Interviewer: The target is the putative DNA polymerase III subunit epsilon from Negativicutes.

Target sequence: MMNFAAIDFETATGCRNSACSVAVTAVEDGQMKDVYYTLIQPPMNKYNYFNVQIHGITPQDTKNAPTFAEIWPELKSHLEGRIVVAHNARFDMSVLSACLATEGLAAPDFSYCDTVAIARKAWPFLENHKLDTVGTHLHIDFQHHNAMDDARTCAAIPLAAGQELKEDSLESLAKKLGINVCVFGRKGYRR

Starting binder: MSEAERFLAEARRLVRRSRAAGGRYDGEYSDALYDAIDAASDALPPDDDDLFAIWYLFKIYFH

The predicted pose of the binder on its target:
């Protein structure tokens, strides 16, 4: 039975530490659950216009939102001890690493894997492996453009690939597909 | 090796164009571009500002 967490960050600017929302969908014994969502006040509550146009989160939305340090204990509880997936995972891991470093917080204990890599191996015939393209292939309603819907769609990728390839753990799926499962905070440490 | 170097140069060019356009991206996604950027992520310092800008563009436009 598959067990992992899917994470999705939105950022306010092009700065690594500018997280302004985060969502986590857990998969527990192959069952998807939306376990966490919060807005985050980014540094100086500063936004690039372009980022606002993409995700719709504004300085007004986060004016009174908690900081990353305030949300971290709960976010950590959804990630630690699990394999974490994200679509274009190097982005989300860089954001998390930078937010932790900015706040002087220790790296949590988890491993991670990129759902783009999974989707490319599972469905090589697709035109591309953008989240909305893969979501359409999986018959997921992607009219929703928020972090929670994106995290849920991301979580569906290892579940669907595991079902098609008859792998009932993320570890065995990654091994079968020849995909790296990386330890967070190793290689490319910011210490 | 000209193919990998060419993709890395293309990725850096797209970052510069996006910065000049206020963050707007005018290129197209491809698996070959993803592979080049993934390889660059393993081969370059993790604090390379152009590399993070490329992953940021992927998140914004190809998520």
């Amino acid at each position: 039975m598959m067990n992992f967490a899917a994470i999705d960050f939105e950022t306010a600017t092009g700065c690594r530490n500018s997280a302004c929302s985060v969502a986590v969908t857990a998969v527990e014994d192959g069952q998807m659950k939306d376990v966490y969502y919060t807005l985050i006040q980014p540094p100086m509550n500063k936004y690039n216009y372009f980022n606002v146009q993409i995700h719709g989160i504004t300085p007004q939305d986060t004016k009174n939102a908690p900081t990353f340090a305030e949300i971290w204990p709960e976010l950590k509880s959804h990630l630690e001890g699990r394999i974490v997936v994200a679509h274009n995972a190097r982005f989300d891991m860089s954001v998390l690493s930078a937010c932790l470093a900015t706040e002087g917080l220790a790296a949590p204990d988890f491993s991670y894997c990129d759902t783009v890599a999974i989707a490319r191996k599972a469905w090589p015939f697709l035109e591309n492996h953008k989240l909305d393209t893969v979501g359409t292939h999986l018959h997921i309603d992607f009219q929703h453009h928020n972090a929670m819907d994106d995290a849920r769609t991301c979580a569906a990728i290892p579940l669907a690939a595991g079902q098609e390839l008859k792998e009932d753990s993320l570890e065995s799926l990654a091994k079968k597909l020849g995909i790296n499962v990386c330890v967070f905070g190793r290689k490319g440490y910011r210490r | 090796m000209s193919e990998a170097e060419r993709f890395l140069a293309e990725a850096r060019r797209l970052v510069r164009r996006s910065r000049a356009a206020g963050g707007r991206y005018d290129g197209e996604y491809s698996d070959a571009l993803y592979d080049a950027i993934d390889a660059a992520s393993d081969a370059l310092p993790p604090d390379d500002d152009d590399l993070f800008a490329i992953w940021y563009l992927f998140k914004i436009y190809f998520h």

All structures and binding outcomes here are predictions, with no experimental measurements behind them.

In the binder, Y29 rests against target N128, P46 grazes target R16, and H63 meets target H87, L131 and D150. Do Y29T, P46Q and H63V cost us any binding?

Designer: No, predicted binding holds, and the starting design remains the current lead. T29 has no lasting contact, Q46 stays peripheral, and V63 lies against target H87 and N88. A new backbone hydrogen bond from binder G27 to target E127 may offset the losses.

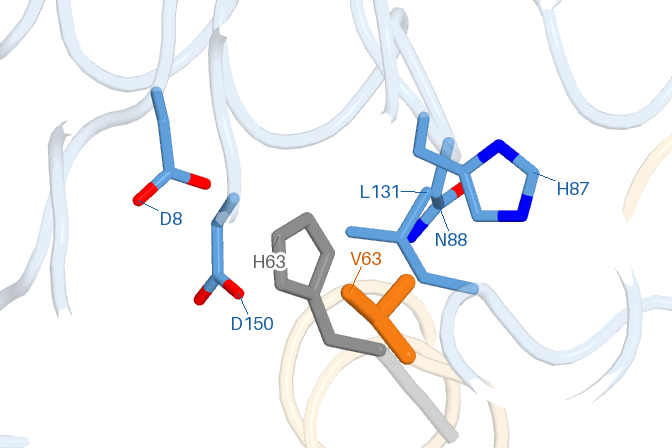
H63V, with the old side chain gray, the new one orange, and target D8, H87, N88, L131 and D150 blue. Each close-up shows one of several predicted models, with close polar atoms joined by dashes; the text follows the consensus of the predictions, so the two can differ.

Interviewer: Binder loop residue G23 only brushes target F50. How does binding shift, if at all, with G23S?

Designer: It doesn't shift appreciably in the prediction. Serine brushes the same residue, so its hydroxyl seems to add little.

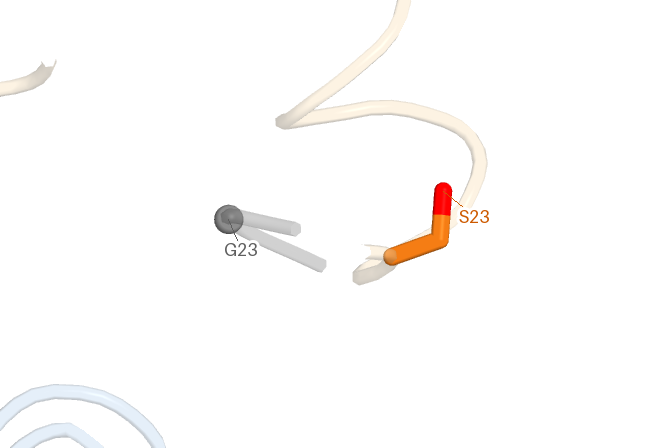
G23S, with the old binder laid onto the new pose.

Interviewer: Binder F52 nestles among target C15, R16, F91, S94 and V95, and binder D48 has a backbone hydrogen bond to that arginine. Could G23L, D48N and F52M give a tighter hold?

Designer: No, the modelled hold stays similar. L23 skims target K130, M52 keeps only target R16, and binder residues 47 to 49 let go of that arginine. The contacts don't explain why this costs so little.

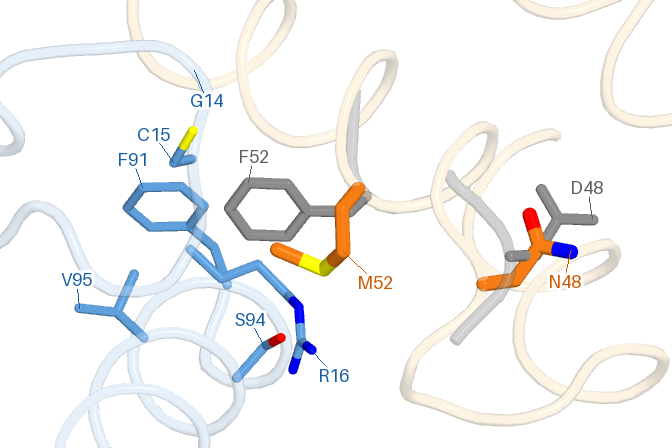
F52M and D48N with target G14, C15, R16, F91, S94 and V95.

Interviewer: Binder D42 and D49 form salt bridges with target R90 and R16, respectively. Is there a cost to Y29N, D42A and D49E?

Designer: None is predicted. N29 and A42 lose their partners, while E49 keeps the charge and the bridge to target R16. The original contacts at binder positions 29 and 42 look dispensable.

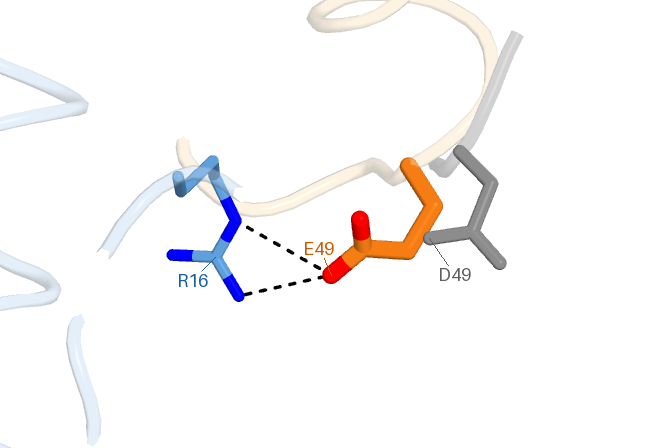
D49E with target R16.

Interviewer: Back at binder F52, beside target F91 and V95, how does binding shift with F52W?

Designer: It stays about level in the model. Tryptophan covers much the same patch and hydrogen-bonds to the backbone of target G14, but binder W55 loses contact with target F91. The two effects may cancel.

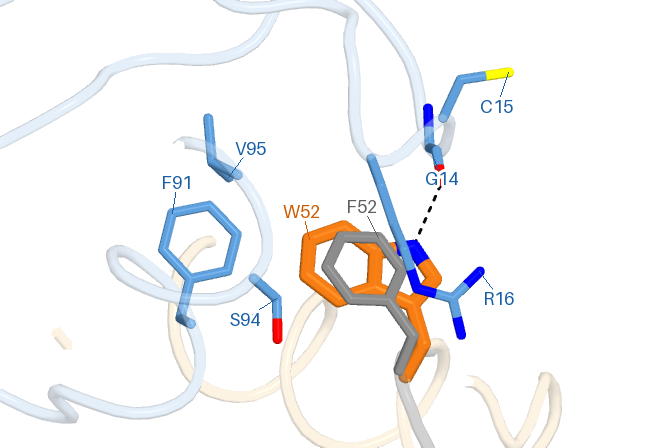
F52W with target G14, C15, R16, F91, S94 and V95.

Interviewer: I60, in the binder's third helix, leans on target F50 and I54. Could I60R tighten the hold?

Designer: No, the expected hold is similar. Arginine retains target I54, perhaps through its hydrocarbon stem. The starting design is still the current lead.

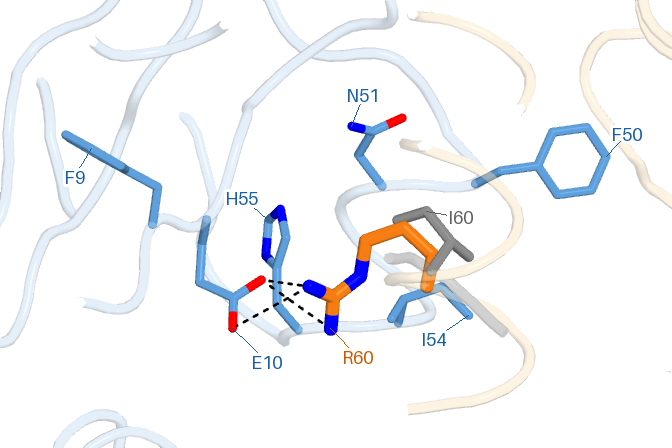
I60R with target residues including F50, N51 and I54.

Interviewer: In the same helix, W55 lies against target N88, R90 and F91. Does W55L cost us anything?

Designer: No, it gains a great deal of predicted binding and becomes the current lead. L55 still meets target R90 and F91 and makes a backbone hydrogen bond to target N88. Binder K59 gains a salt bridge to target E10, although binder D47 and D49 release target R16. Tryptophan is probably too bulky here, and leucine lets the helix seat better.

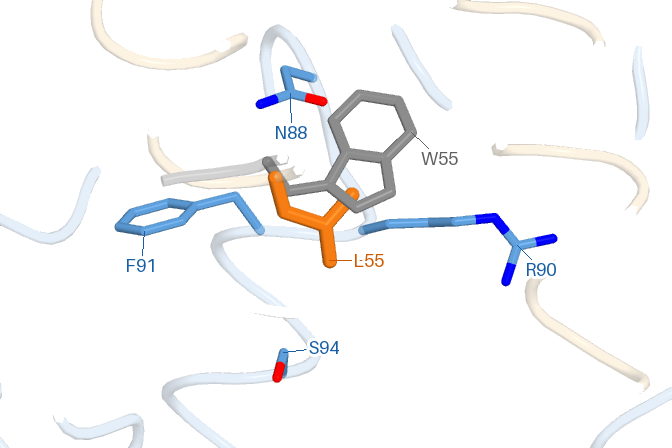
W55L with target N88, R90, F91 and S94.

Interviewer: Binder L14 and S30, in the first and second helices, have no stable target contact. Binder K59 pairs with target D8 and E10, bonds to the F9 backbone and touches F91. How does binding shift with L14I, S30Q and K59Y?

Designer: It shifts upward in the prediction, making this mutant the current lead. I14 stays off the interface, while Q30 rests on target H129 and hydrogen-bonds to its backbone. Y59 trades the salt bridges for hydrogen bonds to target E10 and the T11 backbone. Glutamine's longer reach may help, but no mutation can be credited alone.

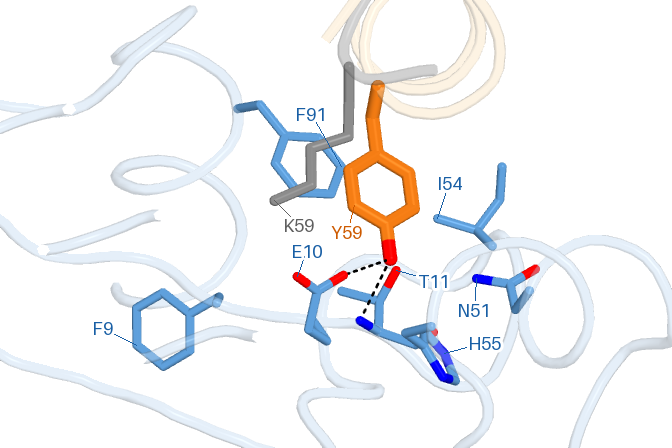
K59Y with target residues including F9, E10, T11 and F91.

Interviewer: Binder D26 and D38 form salt bridges with target K130 and R90, and binder F58 covers target N88 and V116. Could D26L, D38Q and F58Q give a tighter hold?

Designer: No, the computed hold is far looser. The binder shifts position, L26 loses target K130, and Q58 only grazes target N88. Q38 still hydrogen-bonds to target R90 but lacks the charge. Losing charge pairs and aromatic packing together is the likely cause.

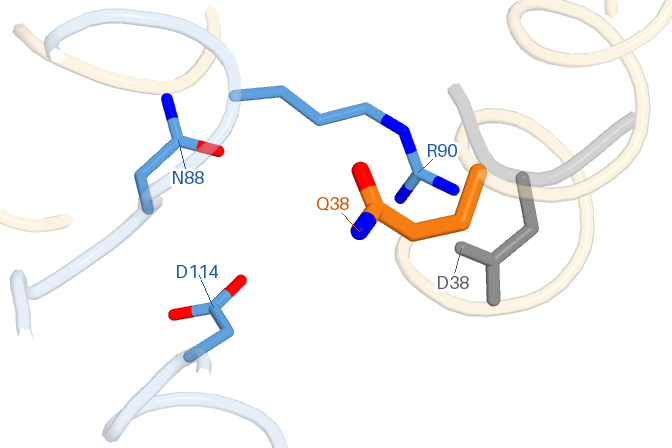
D38Q with target N88, R90 and D114.

Interviewer: Binder Y56 touches target T13 and G14 and hydrogen-bonds to N51. Binder D48 now just skims target R16, and binder Y59 bonds to target E10 and T11. Do D48N, Y56M and Y59K cost us binding?

Designer: No, predicted binding improves, and this becomes the current lead. N48 has no lasting contact, M56 settles on target F91, and K59 restores the bridges to target D8 and E10. Flexible methionine and positive lysine may suit this mixed hydrophobic and acidic patch, though their contributions aren't separated.

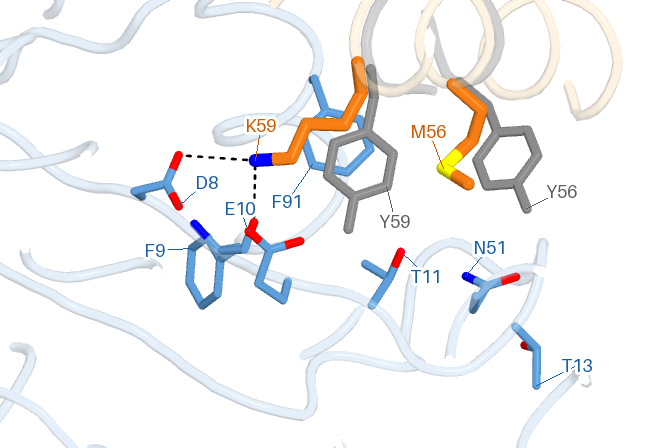
Y59K and Y56M with target D8, F9, E10, T11, T13, N51 and F91.

Interviewer: In the binder's second helix, D26 pairs with target K130, G27 brushes target E127 and N128, and S41 hydrogen-bonds to target R90. Which way does binding move, if at all, with D26Y, G27Y and S41D?

Designer: Sharply downward, in the model. Y27 lies against target E127 and N128, and D41 bridges to target R90 and K187. However, Y26 gives up target K130, and binder F52 and F58 lose some packing. Those losses apparently outweigh the additions.

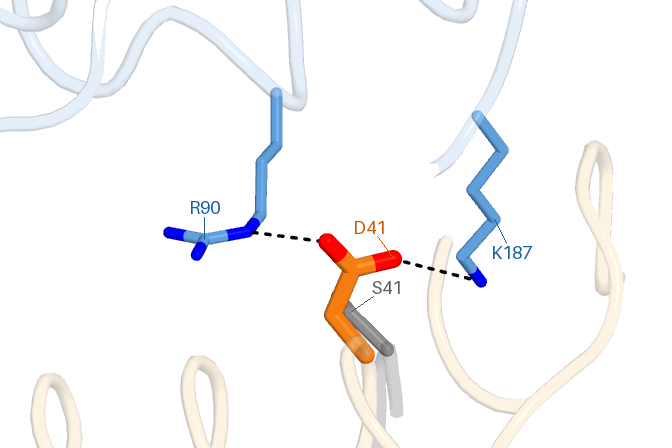
S41D with target R90 and K187.

Interviewer: With binder K59 again bridging target D8 and E10, could K59R tighten the hold?

Designer: No, the predicted hold is similar, so lysine stays. Arginine keeps those bridges and adds target D92, while binder F52 loses target C15. Either positive side chain seems to satisfy this acidic cluster.

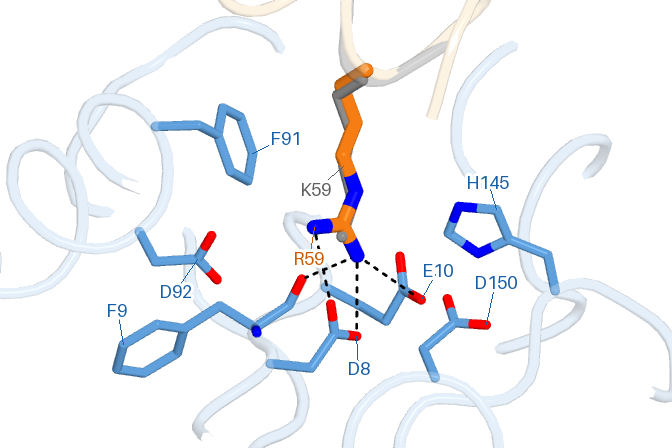
K59R with target residues including D8, E10, F91 and D92.

Interviewer: Binder Y34 hydrogen-bonds to target D114 and lies along V116 and R120. Binder F52 occupies its patch around target F91, and binder H63 bonds to the backbones of target H87 and L131. Do Y34F, F52M and H63F cost anything?

Designer: Yes, much of the predicted binding is lost. The binder can't be placed reliably, so there are no new contacts to interpret. Removing the hydrogen-bonding groups of tyrosine and histidine may contribute.

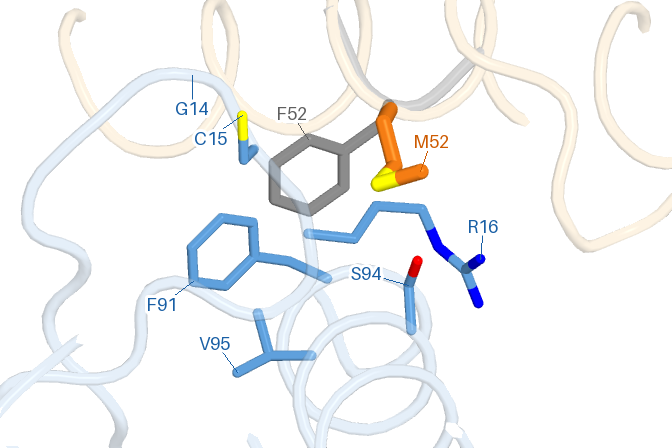
F52M laid onto the earlier design's pose, with target G14, C15, R16, F91, S94 and V95.

Interviewer: Binder I37 lightly touches target N88 and R90, F62 skims target K130, and K59 sits in the target's acidic cluster. How does binding shift with I37Y, K59D and F62M?

Designer: It is predicted to fall steeply. Y37 meets target R90, and M62 reaches target V116, H129 and K130. But D59 loses the salt bridges and puts a negative charge near target D92. Repulsion is a plausible cause, though that mutation isn't isolated.

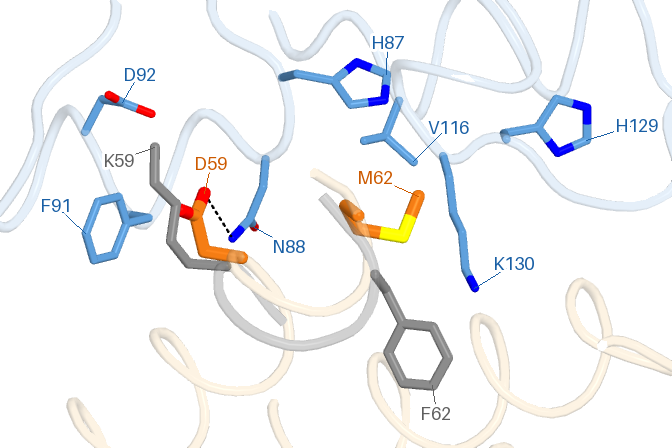
K59D and F62M with target H87, N88, F91, D92, V116, H129 and K130.

Interviewer: Binder Q30 bonds to the backbone of target H129, while binder I37 grazes target R90 and D38 pairs with it. Could Q30F, I37V and D38T strengthen the hold?

Designer: No, the modelled hold is much looser. F30 lies against target V116, H129 and K130 without the hydrogen bond, V37 loses touch, and T38 hardly reaches target R90. Extra hydrophobic contact seems a poor exchange for these polar links.

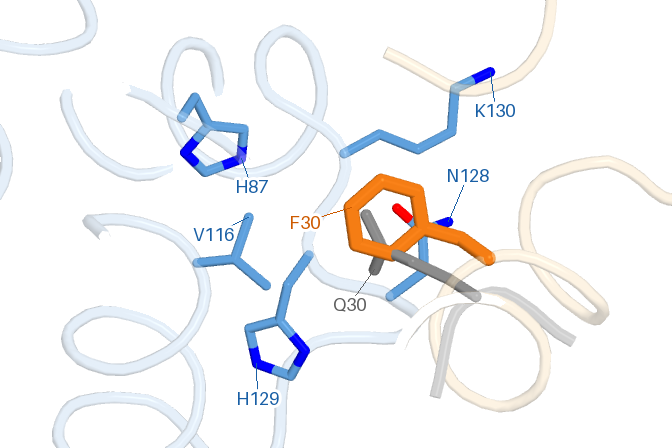
Q30F with target H87, V116, N128, H129 and K130.

Interviewer: Binder Q30, Y34 and M56 engage target H129, D114 and F91, respectively. Do Q30R, Y34F and M56E carry a cost?

Designer: Yes, a large predicted loss, with no trustworthy bound arrangement. I can only infer that glutamate suits the area around target F91 and its nearby acids poorly, or that the hydrogen bonds from binder positions 30 and 34 are missed.

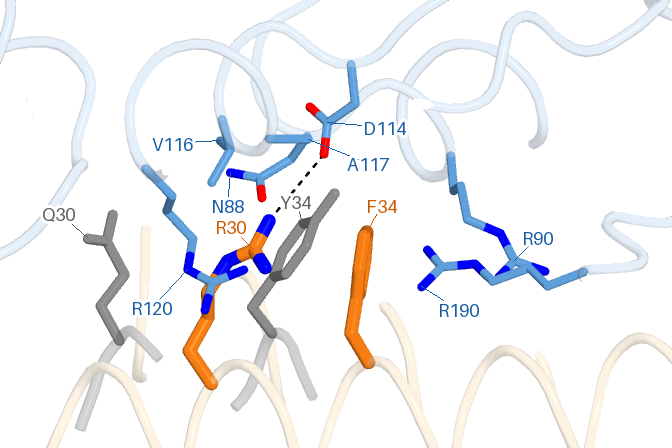
Y34F and Q30R with target residues including D114, V116 and R120.

Interviewer: A53, in the binder's third helix, makes no lasting target contact. Does binding shift with A53G?

Designer: It is expected to stay about the same, so alanine remains. Glycine makes no stable contact either, and its extra flexibility appears tolerated.

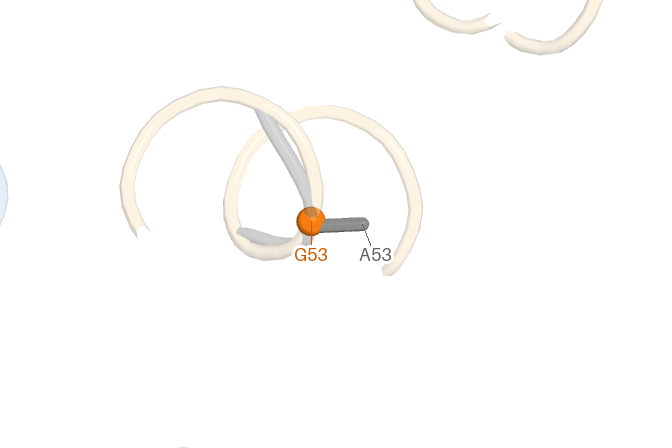
A53G, with no target residue close enough to be drawn.

Interviewer: Binder Y34 bonds to target D114, I37 brushes target N88 and R90, and L55 rests on target R90 and F91. Could Y34F, I37Q and L55M give a tighter hold?

Designer: No, a far looser one is predicted. Q37 hydrogen-bonds to target N88, and M55 keeps leucine's partners. F34 retains target V116 and R120 but loses D114, and binder D26 releases target K130. Every mutant containing Y34F fares much worse, which suggests the hydroxyl matters, although that mutation never appears alone.

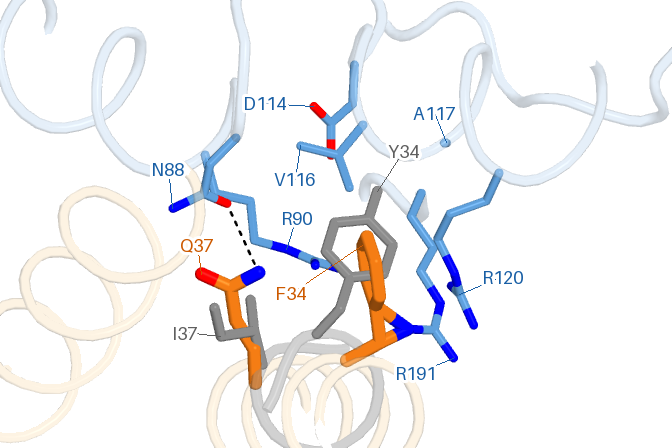
Y34F and I37Q with target residues including N88, R90, D114, V116 and R120.

Interviewer: Which design ranks best overall?

Designer: The one carrying L14I, S30Q, D48N, W55L and Y56M, with its original lysine at position 59. It is predicted to bind far better than the start, with a confidently modelled interface.

Final sequence: MSEAERFLAEARRIVRRSRAAGGRYDGEYQDALYDAIDAASDALPPDNDDLFAILMLFKIYFH

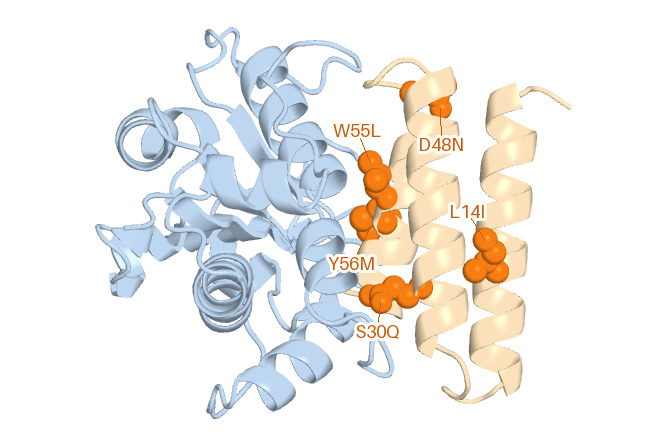
The final complex, with the target pale blue, the binder pale orange and side chains that differ from the start as orange spheres.

Interviewer: What does this target want from a binder?

Designer: On the binder's third helix, the predictions favor hydrophobic side chains around target F91. Leucine rather than tryptophan at 55 is the clearest preference, accompanied by methionine at 56 and phenylalanine at 52, where tryptophan and methionine are tolerated in the starting design. Binder F58 covers target V116, and lysine or arginine at 59 complements target D8 and E10, though tyrosine can also fit.

On the second helix, they favor polar partners: D26 for target K130, Q30 for the target H129 backbone, Y34 for target D114, and D38 for target R90. Binder D31 and D35 pair with target R120 but are never varied. At the binder's tip, H63 bonds to the target backbone, though valine is tolerated in the starting design.

The predictions argue against an acid at binder position 59, removing the Y34 hydroxyl, or giving up the second helix's polar links and the F58 packing. Those warnings all come from combined mutations, so each is less certain than the preference for leucine at 55.